The target is an SRPBCC domain-containing protein from Hyphomicrobiales: MSQQDWGRQDWRLNSETEIVVDVPVARLWAALTDAEEAQRYFMGARVTTGDVGEAYRVERGDGWRVSGIVLVKDAPHRLRVTWGIKAPAGVAMPNCEVEYRVEPADALQVVVQSKLTIREYIDGPLPPHLADAGRSGWAMIARNLKAYLG

The starting design was a 91-residue minibinder: MMEEFKREAIEILREIIEIIDRRGGAEALEEIKELLRELRELIKRHGGDDIRVQMLFFHVRVLEVYFYLKGAKANFEAVKEVLRIMIKELE

Predicted structure:
Amino acid sequence: MSQQDWGRQDWRLNSETEIVVDVPVARLWAALTDAEEAQRYFMGARVTTGDVGEAYRVERGDGWRVSGIVLVKDAPHRLRVTWGIKAPAGVAMPNCEVEYRVEPADALQVVVQSKLTIREYIDGPLPPHLADAGRSGWAMIARNLKAYLG
Amino acid sequence: MMEEFKREAIEILREIIEIIDRRGGAEALEEIKELLRELRELIKRHGGDDIRVQMLFFHVRVLEVYFYLKGAKANFEAVKEVLRIMIKELE
Repeated sequence: MSQQDWGRQDWRLNSETEIVVDVPVARLWAALTDAEEAQRYFMGARVTTGDVGEAYRVERGDGWRVSGIVLVKDAPHRLRVTWGIKAPAGVAMPNCEVEYRVEPADALQVVVQSKLTIREYIDGPLPPHLADAGRSGWAMIARNLKAYLG
Repeated sequence: MMEEFKREAIEILREIIEIIDRRGGAEALEEIKELLRELRELIKRHGGDDIRVQMLFFHVRVLEVYFYLKGAKANFEAVKEVLRIMIKELE
């Protein structure tokens, strides 16, 4: 499926996180999309990634979860999902969108490397400290993923 | 060590519950926001990659955004239930 104009004109880039890992793109992609592997870096949560139009879920046993829909899945390079955090008792954040982009990064061709870019898009501006908190959260996940993959 | 962090974090979380009970959430909204900011700063100072610290960071952000958008219209009884769960996860 091509990238239709799924994005709304008022979506704003809230944060962009980049890491480089010493694995091929296919390995990094598998780590992002496989439910069993995600538990190792995504704070113990299980991640379910369907096909385009199907569910994207991040689930823990404590009632906190992410519910979303897969908007783009161009394996092994691009995954874009809606991202709705649900807390227990019906407390929820508004949905946002998250995009993972996976690319080769082995410029010297001595060690196989891939680059992951994580972009979070929100509907409208947030106060700076809440925007910074979002960036910090994705940086934590990215650090965990890098440590997991080696 | 985690024990002092847990104690301090739980104290802040309980204080939020208490002021909601004592004053009503809408009346105490700005103080609730300030306590959440203090908790975020505590988490930031503690740092580290411990899963409980990371989860608390995410939960605090969710509540901060929730209050930013809902303000006095927040469901304060639901917020208290979330806070109790956050405390349980730290204990």

The binder's third helix lay across a largely nonpolar site, running from target M43 and W64 to a helical stretch that includes L130, A133, G137 and M140. Its fourth helix met the target loop around P88 and V91. All structures and changes in binding described here were computed, and none was measured. Edits always refer to binder residues.

The first variant was Q54M+F58M. Both original residues touched target M43, and Q54 also met M140 and hydrogen-bonded to N144. The pair was predicted to weaken binding. The methionines preserved the packing, but the hydrogen bond disappeared, as did a salt bridge from binder D49 to target R143. Methionine cannot replace glutamine's polar amide, which may explain the loss.

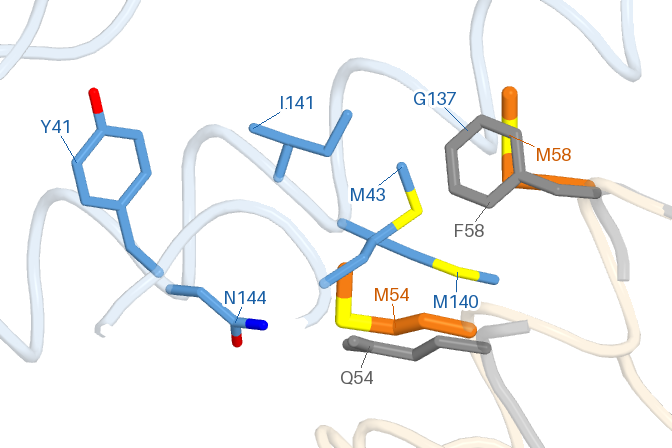
Q54M+F58M near target M43, M140 and N144, with old side chains gray, new ones orange and target residues blue. The close-ups each come from a single predicted structure, whose polar contacts are dashed; some don't hold up in repeat predictions, and the text doesn't count them.

Next came M55K+E89D. M55 rested on target M43 and R60, while E89, on the fourth helix, sat near the like charge of target D62. This variant was more likely to bind, by the model, and became the best design so far. K55 kept the packing and formed a salt bridge with D62, despite the nearby positive R60, and binder H59 gained a hydrogen bond to R60. D89 still faced a like charge. The new polar contacts may have helped, though neither edit was tested alone.

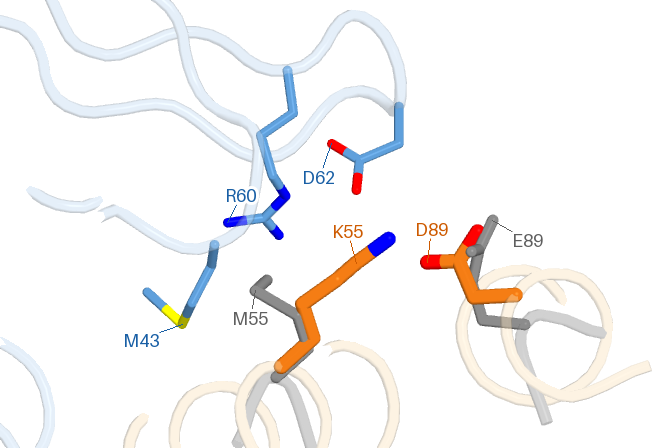
M55K+E89D beside target M43, R60 and D62.

I51L+Q54R changed two residues that touched target M43, again including the hydrogen-bond partner of N144. Predicted binding weakened sharply. The model could not place the binder reliably, leaving no contacts to explain why.

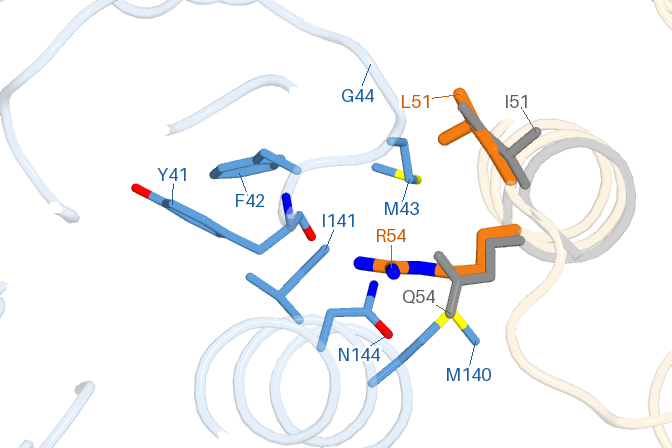
I51L+Q54R laid onto the earlier design's pose, near target M43, M140 and N144.

In R61H+A78K, the arginine had lain against target A133 and G134, and the alanine against A89. The model found this variant less likely to bind. H61 retained only A133, and K78 merely grazed the target loop. Binder K55 also lost its salt bridge, while H59 and V62 came away from target W64. Histidine may be too short to fill the arginine's place.

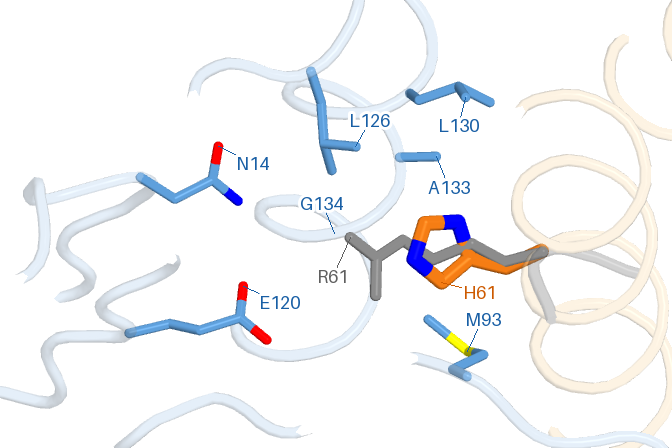
R61H among target E120, A133 and G134.

F57M+E81P replaced a ring spread over target A133, S136, G137 and M140, along with a glutamate touching A89. The result was much weaker predicted binding. M57 reached only S136, while P81 still met A89. Small target residues leave a flat surface that probably suits a ring, but proline could also have distorted the fourth helix.

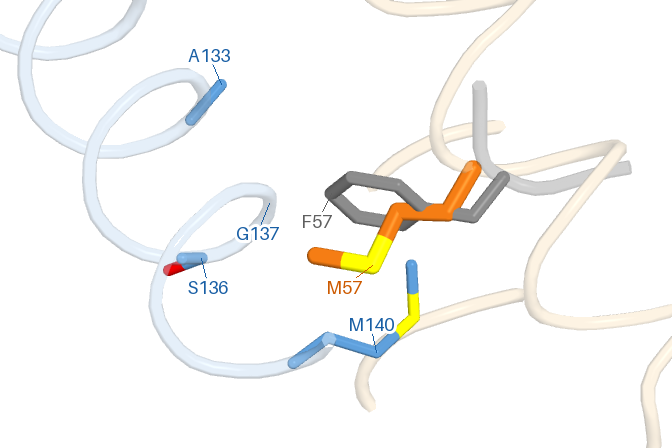
F57M over target A133, S136, G137 and M140.

L69Y altered a third-helix leucine that touched target P94. It was predicted to strengthen binding and was carried forward alongside M55K+E89D. The tyrosine kept P94 and also reached target W6 and L126, suggesting that its larger ring covered nonpolar surface beyond the leucine's reach.

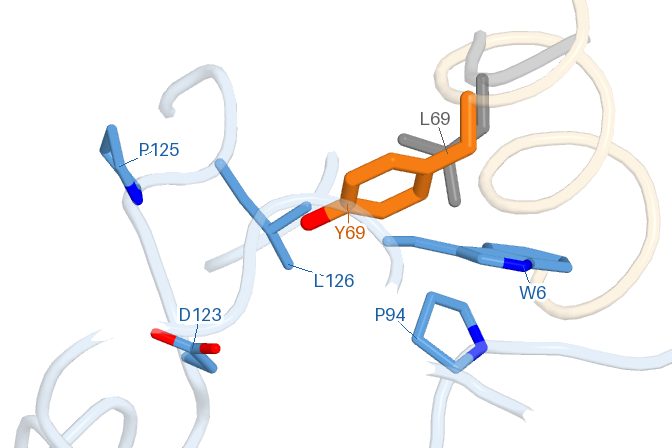
L69Y beside target W6, P94 and L126.

D49E lengthened the binder loop residue that formed a salt bridge with target R143. Predicted binding hardly moved, and the edit was not kept. E49 found no stable partner, while binder R40 picked up target H129. The salt bridge therefore seemed dispensable, making it an unlikely explanation for the first variant's decline.

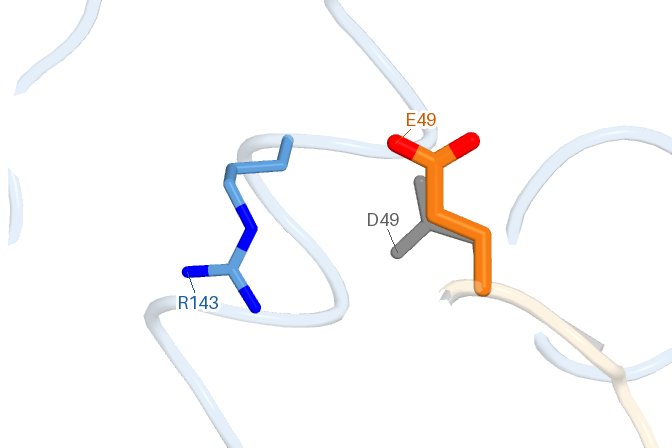
D49E near target R143.

Y68M replaced the tyrosine lying on target L126, P127 and L130. By the model, the variant was far less likely to bind. No dependable complex emerged. Since this edit was made alone, the tyrosine clearly mattered to the prediction, perhaps because a flexible methionine could not cover the same patch.

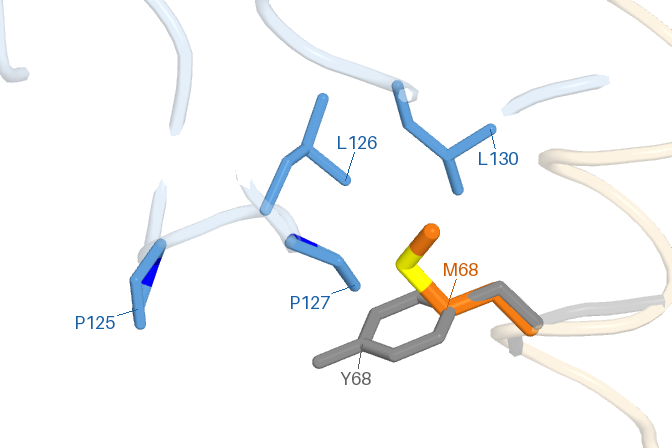
Y68M laid onto the earlier design's pose, beside target L126, P127 and L130.

K55M+A78Q restored methionine where lysine touched target M43 and R60, and enlarged the alanine next to A89. The likelihood of binding stayed about level in the model, so neither edit was retained. M55 added contact with target W64 and Q78 hydrogen-bonded to the A89 backbone, but binder H59 lost its bond to R60, and V62 and V82 left W64. Gains and losses may have cancelled, and lysine did not appear essential at position 55.

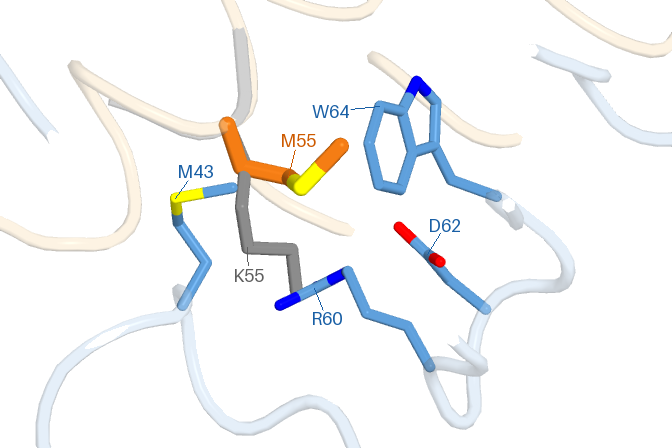
K55M among target M43, R60, D62 and W64.

Y68F+K70L removed the hydroxyl from the ring on target L126, P127 and L130, and replaced a lysine resting on W6. Together they were predicted to weaken binding greatly. F68 held the same contacts, whereas L70 had no lasting partner, and binder M86 left target W64. Losing the lysine's reach to W6 is a plausible cause, although the hydroxyl may also have mattered.

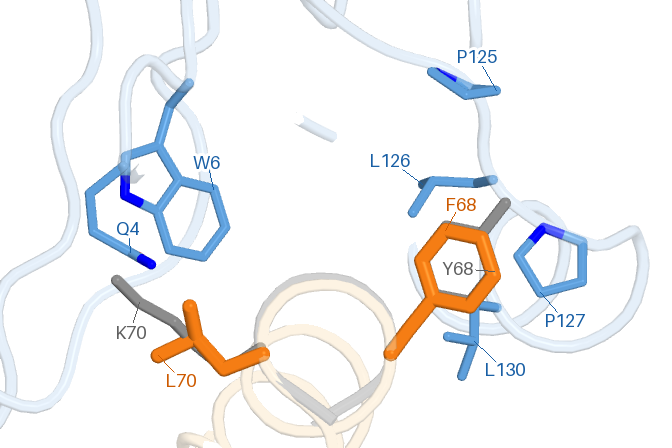
Y68F+K70L near target W6, L126, P127 and L130.

L63F+E64K changed a leucine that only brushed target V91 and a glutamate that lay against L130. Binding became much less likely, by the model. With no trustworthy placement of the binder, the effects of added bulk and reversed charge could not be told apart.

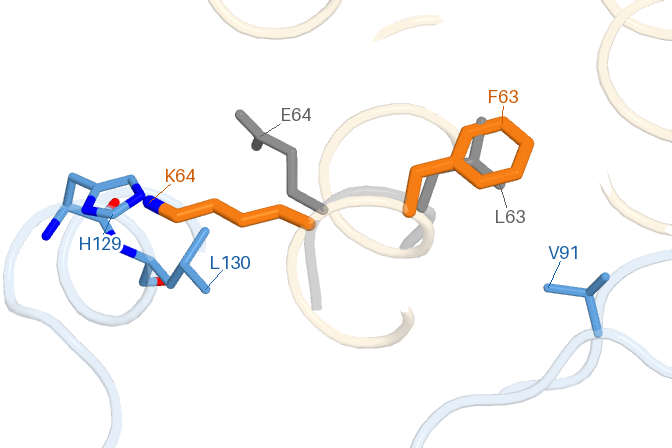
L63F+E64K laid onto the earlier design's pose, near target V91, H129 and L130.

F57D+V62W put a charge in place of the ring over target A133, S136, G137 and M140, and enlarged a valine touching W64 and M93. Predicted binding fell steeply. W62 added target I85, A87 and V91, but D57 made no persistent contact, and binder Q54, R61 and A78 each lost packing. As with F57M, uncovering the flat patch probably hurt, though the tryptophan may also have pushed the surfaces apart.

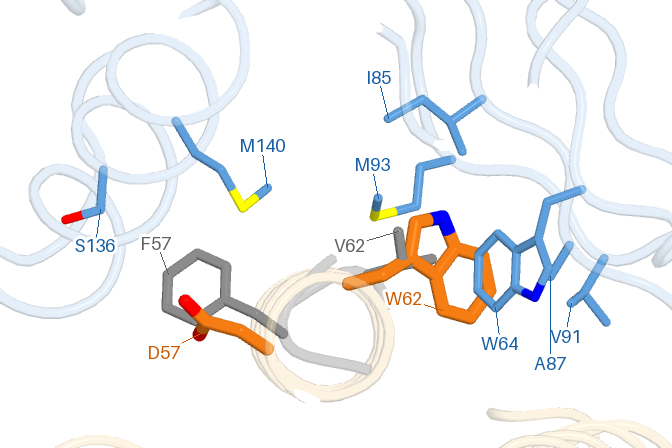
F57D+V62W among target W64, I85, M93, S136 and M140.

F58L shrank the neighboring phenylalanine, which then touched target M43 and I85. It left predicted binding essentially unchanged and was set aside. L58 kept M43 and traded I85 for M140, while binder R61 gained target M93. A nonpolar side chain without a ring apparently sufficed here, which hints that Q54M was the costlier edit in the first variant.

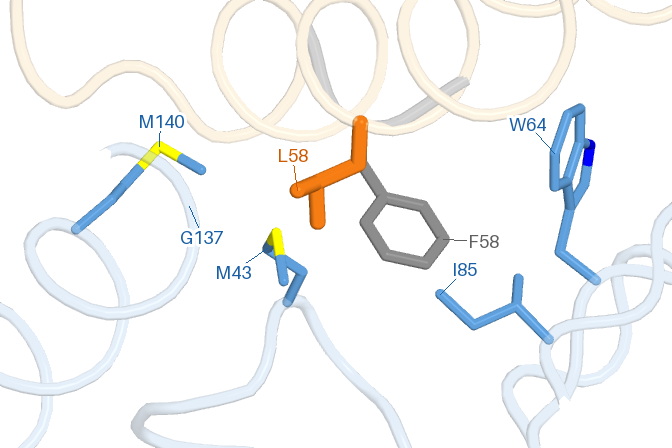
F58L near target M43, I85 and M140.

L63R+K70F revisited the leucine at the edge of target V91 and the lysine on W6. The model judged this variant far less likely to bind and gave it no reliable position on the target. Both positions had appeared in other strongly unfavorable pairs, but neither was changed alone, so the cause remained open.

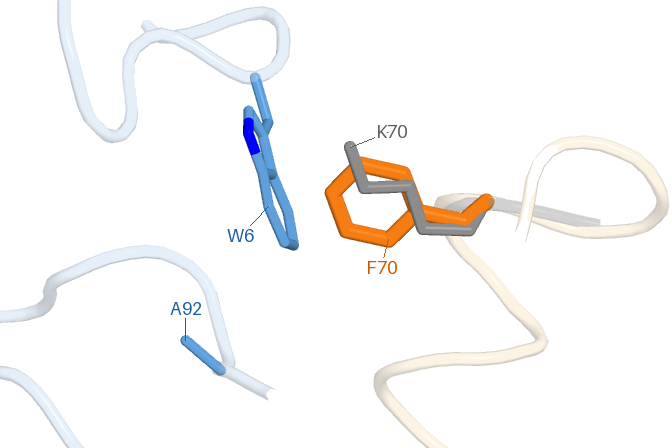
K70F laid onto the earlier design's pose, near target W6 and A92.

H59Y+D89I replaced a histidine that touched target W64 and hydrogen-bonded to R60, and the aspartate facing target D62. These edits were predicted to strengthen binding, and both were kept. Y59 hydrogen-bonded to D62 and to the backbone of D62 and W64, while packing against both residues as well as A87 and P88. I89 rested on D62 without repelling it, although binder V62 and V82 lost W64. The better-anchored ring and the removal of a like charge could each have contributed.

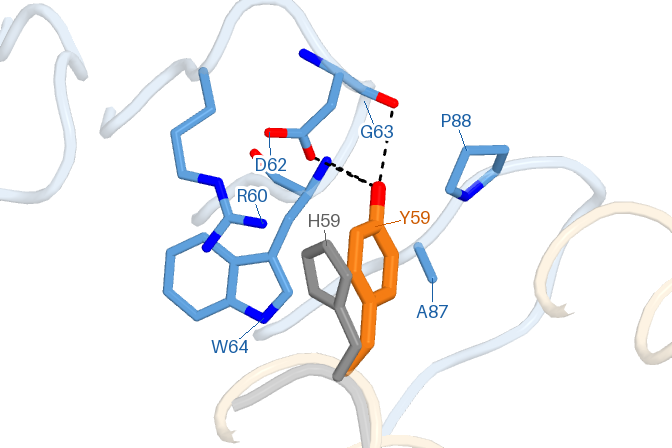
H59Y among target R60, D62, W64, A87 and P88.

The best design overall carried M55K+H59Y+L69Y+E89I relative to the start. It had a confidently modelled interface and was far more likely to bind, by the model: MMEEFKREAIEILREIIEIIDRRGGAEALEEIKELLRELRELIKRHGGDDIRVQKLFFYVRVLEVYFYYKGAKANFEAVKEVLRIMIKILE

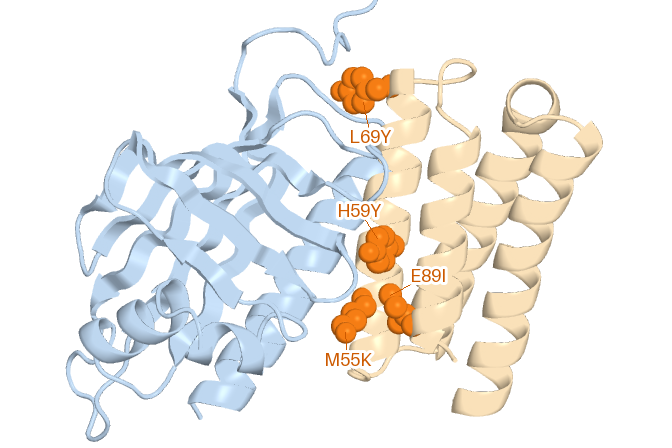
The final complex, with the target pale blue, the binder pale orange and side chains that differ from the start as orange spheres.

For this target, the predictions favor a binder whose third helix presents aromatic rings to the nonpolar surface. The clearest cases are Y68 on target L126, P127 and L130, and Y69 on P94 and L126. Paired edits also support F57 over the flat patch at target A133 and G137, and Y59, which combines packing with hydrogen bonds around D62 and W64. Binder position 58 accepts phenylalanine or leucine against target M43.

Among the other binder positions, the predictions lean toward glutamine at 54 to bond with target N144, a long arginine at 61, and an uncharged residue at 89 beside target D62. Position 55 appears to accept lysine or methionine, and the salt bridge from 49 appears optional. They argue against removing the rings at 57 or 68. They also suggest caution over proline in the fourth helix and over replacing binder I51, V62, L63, E64 or K70, although each of those changes was tried only together with another.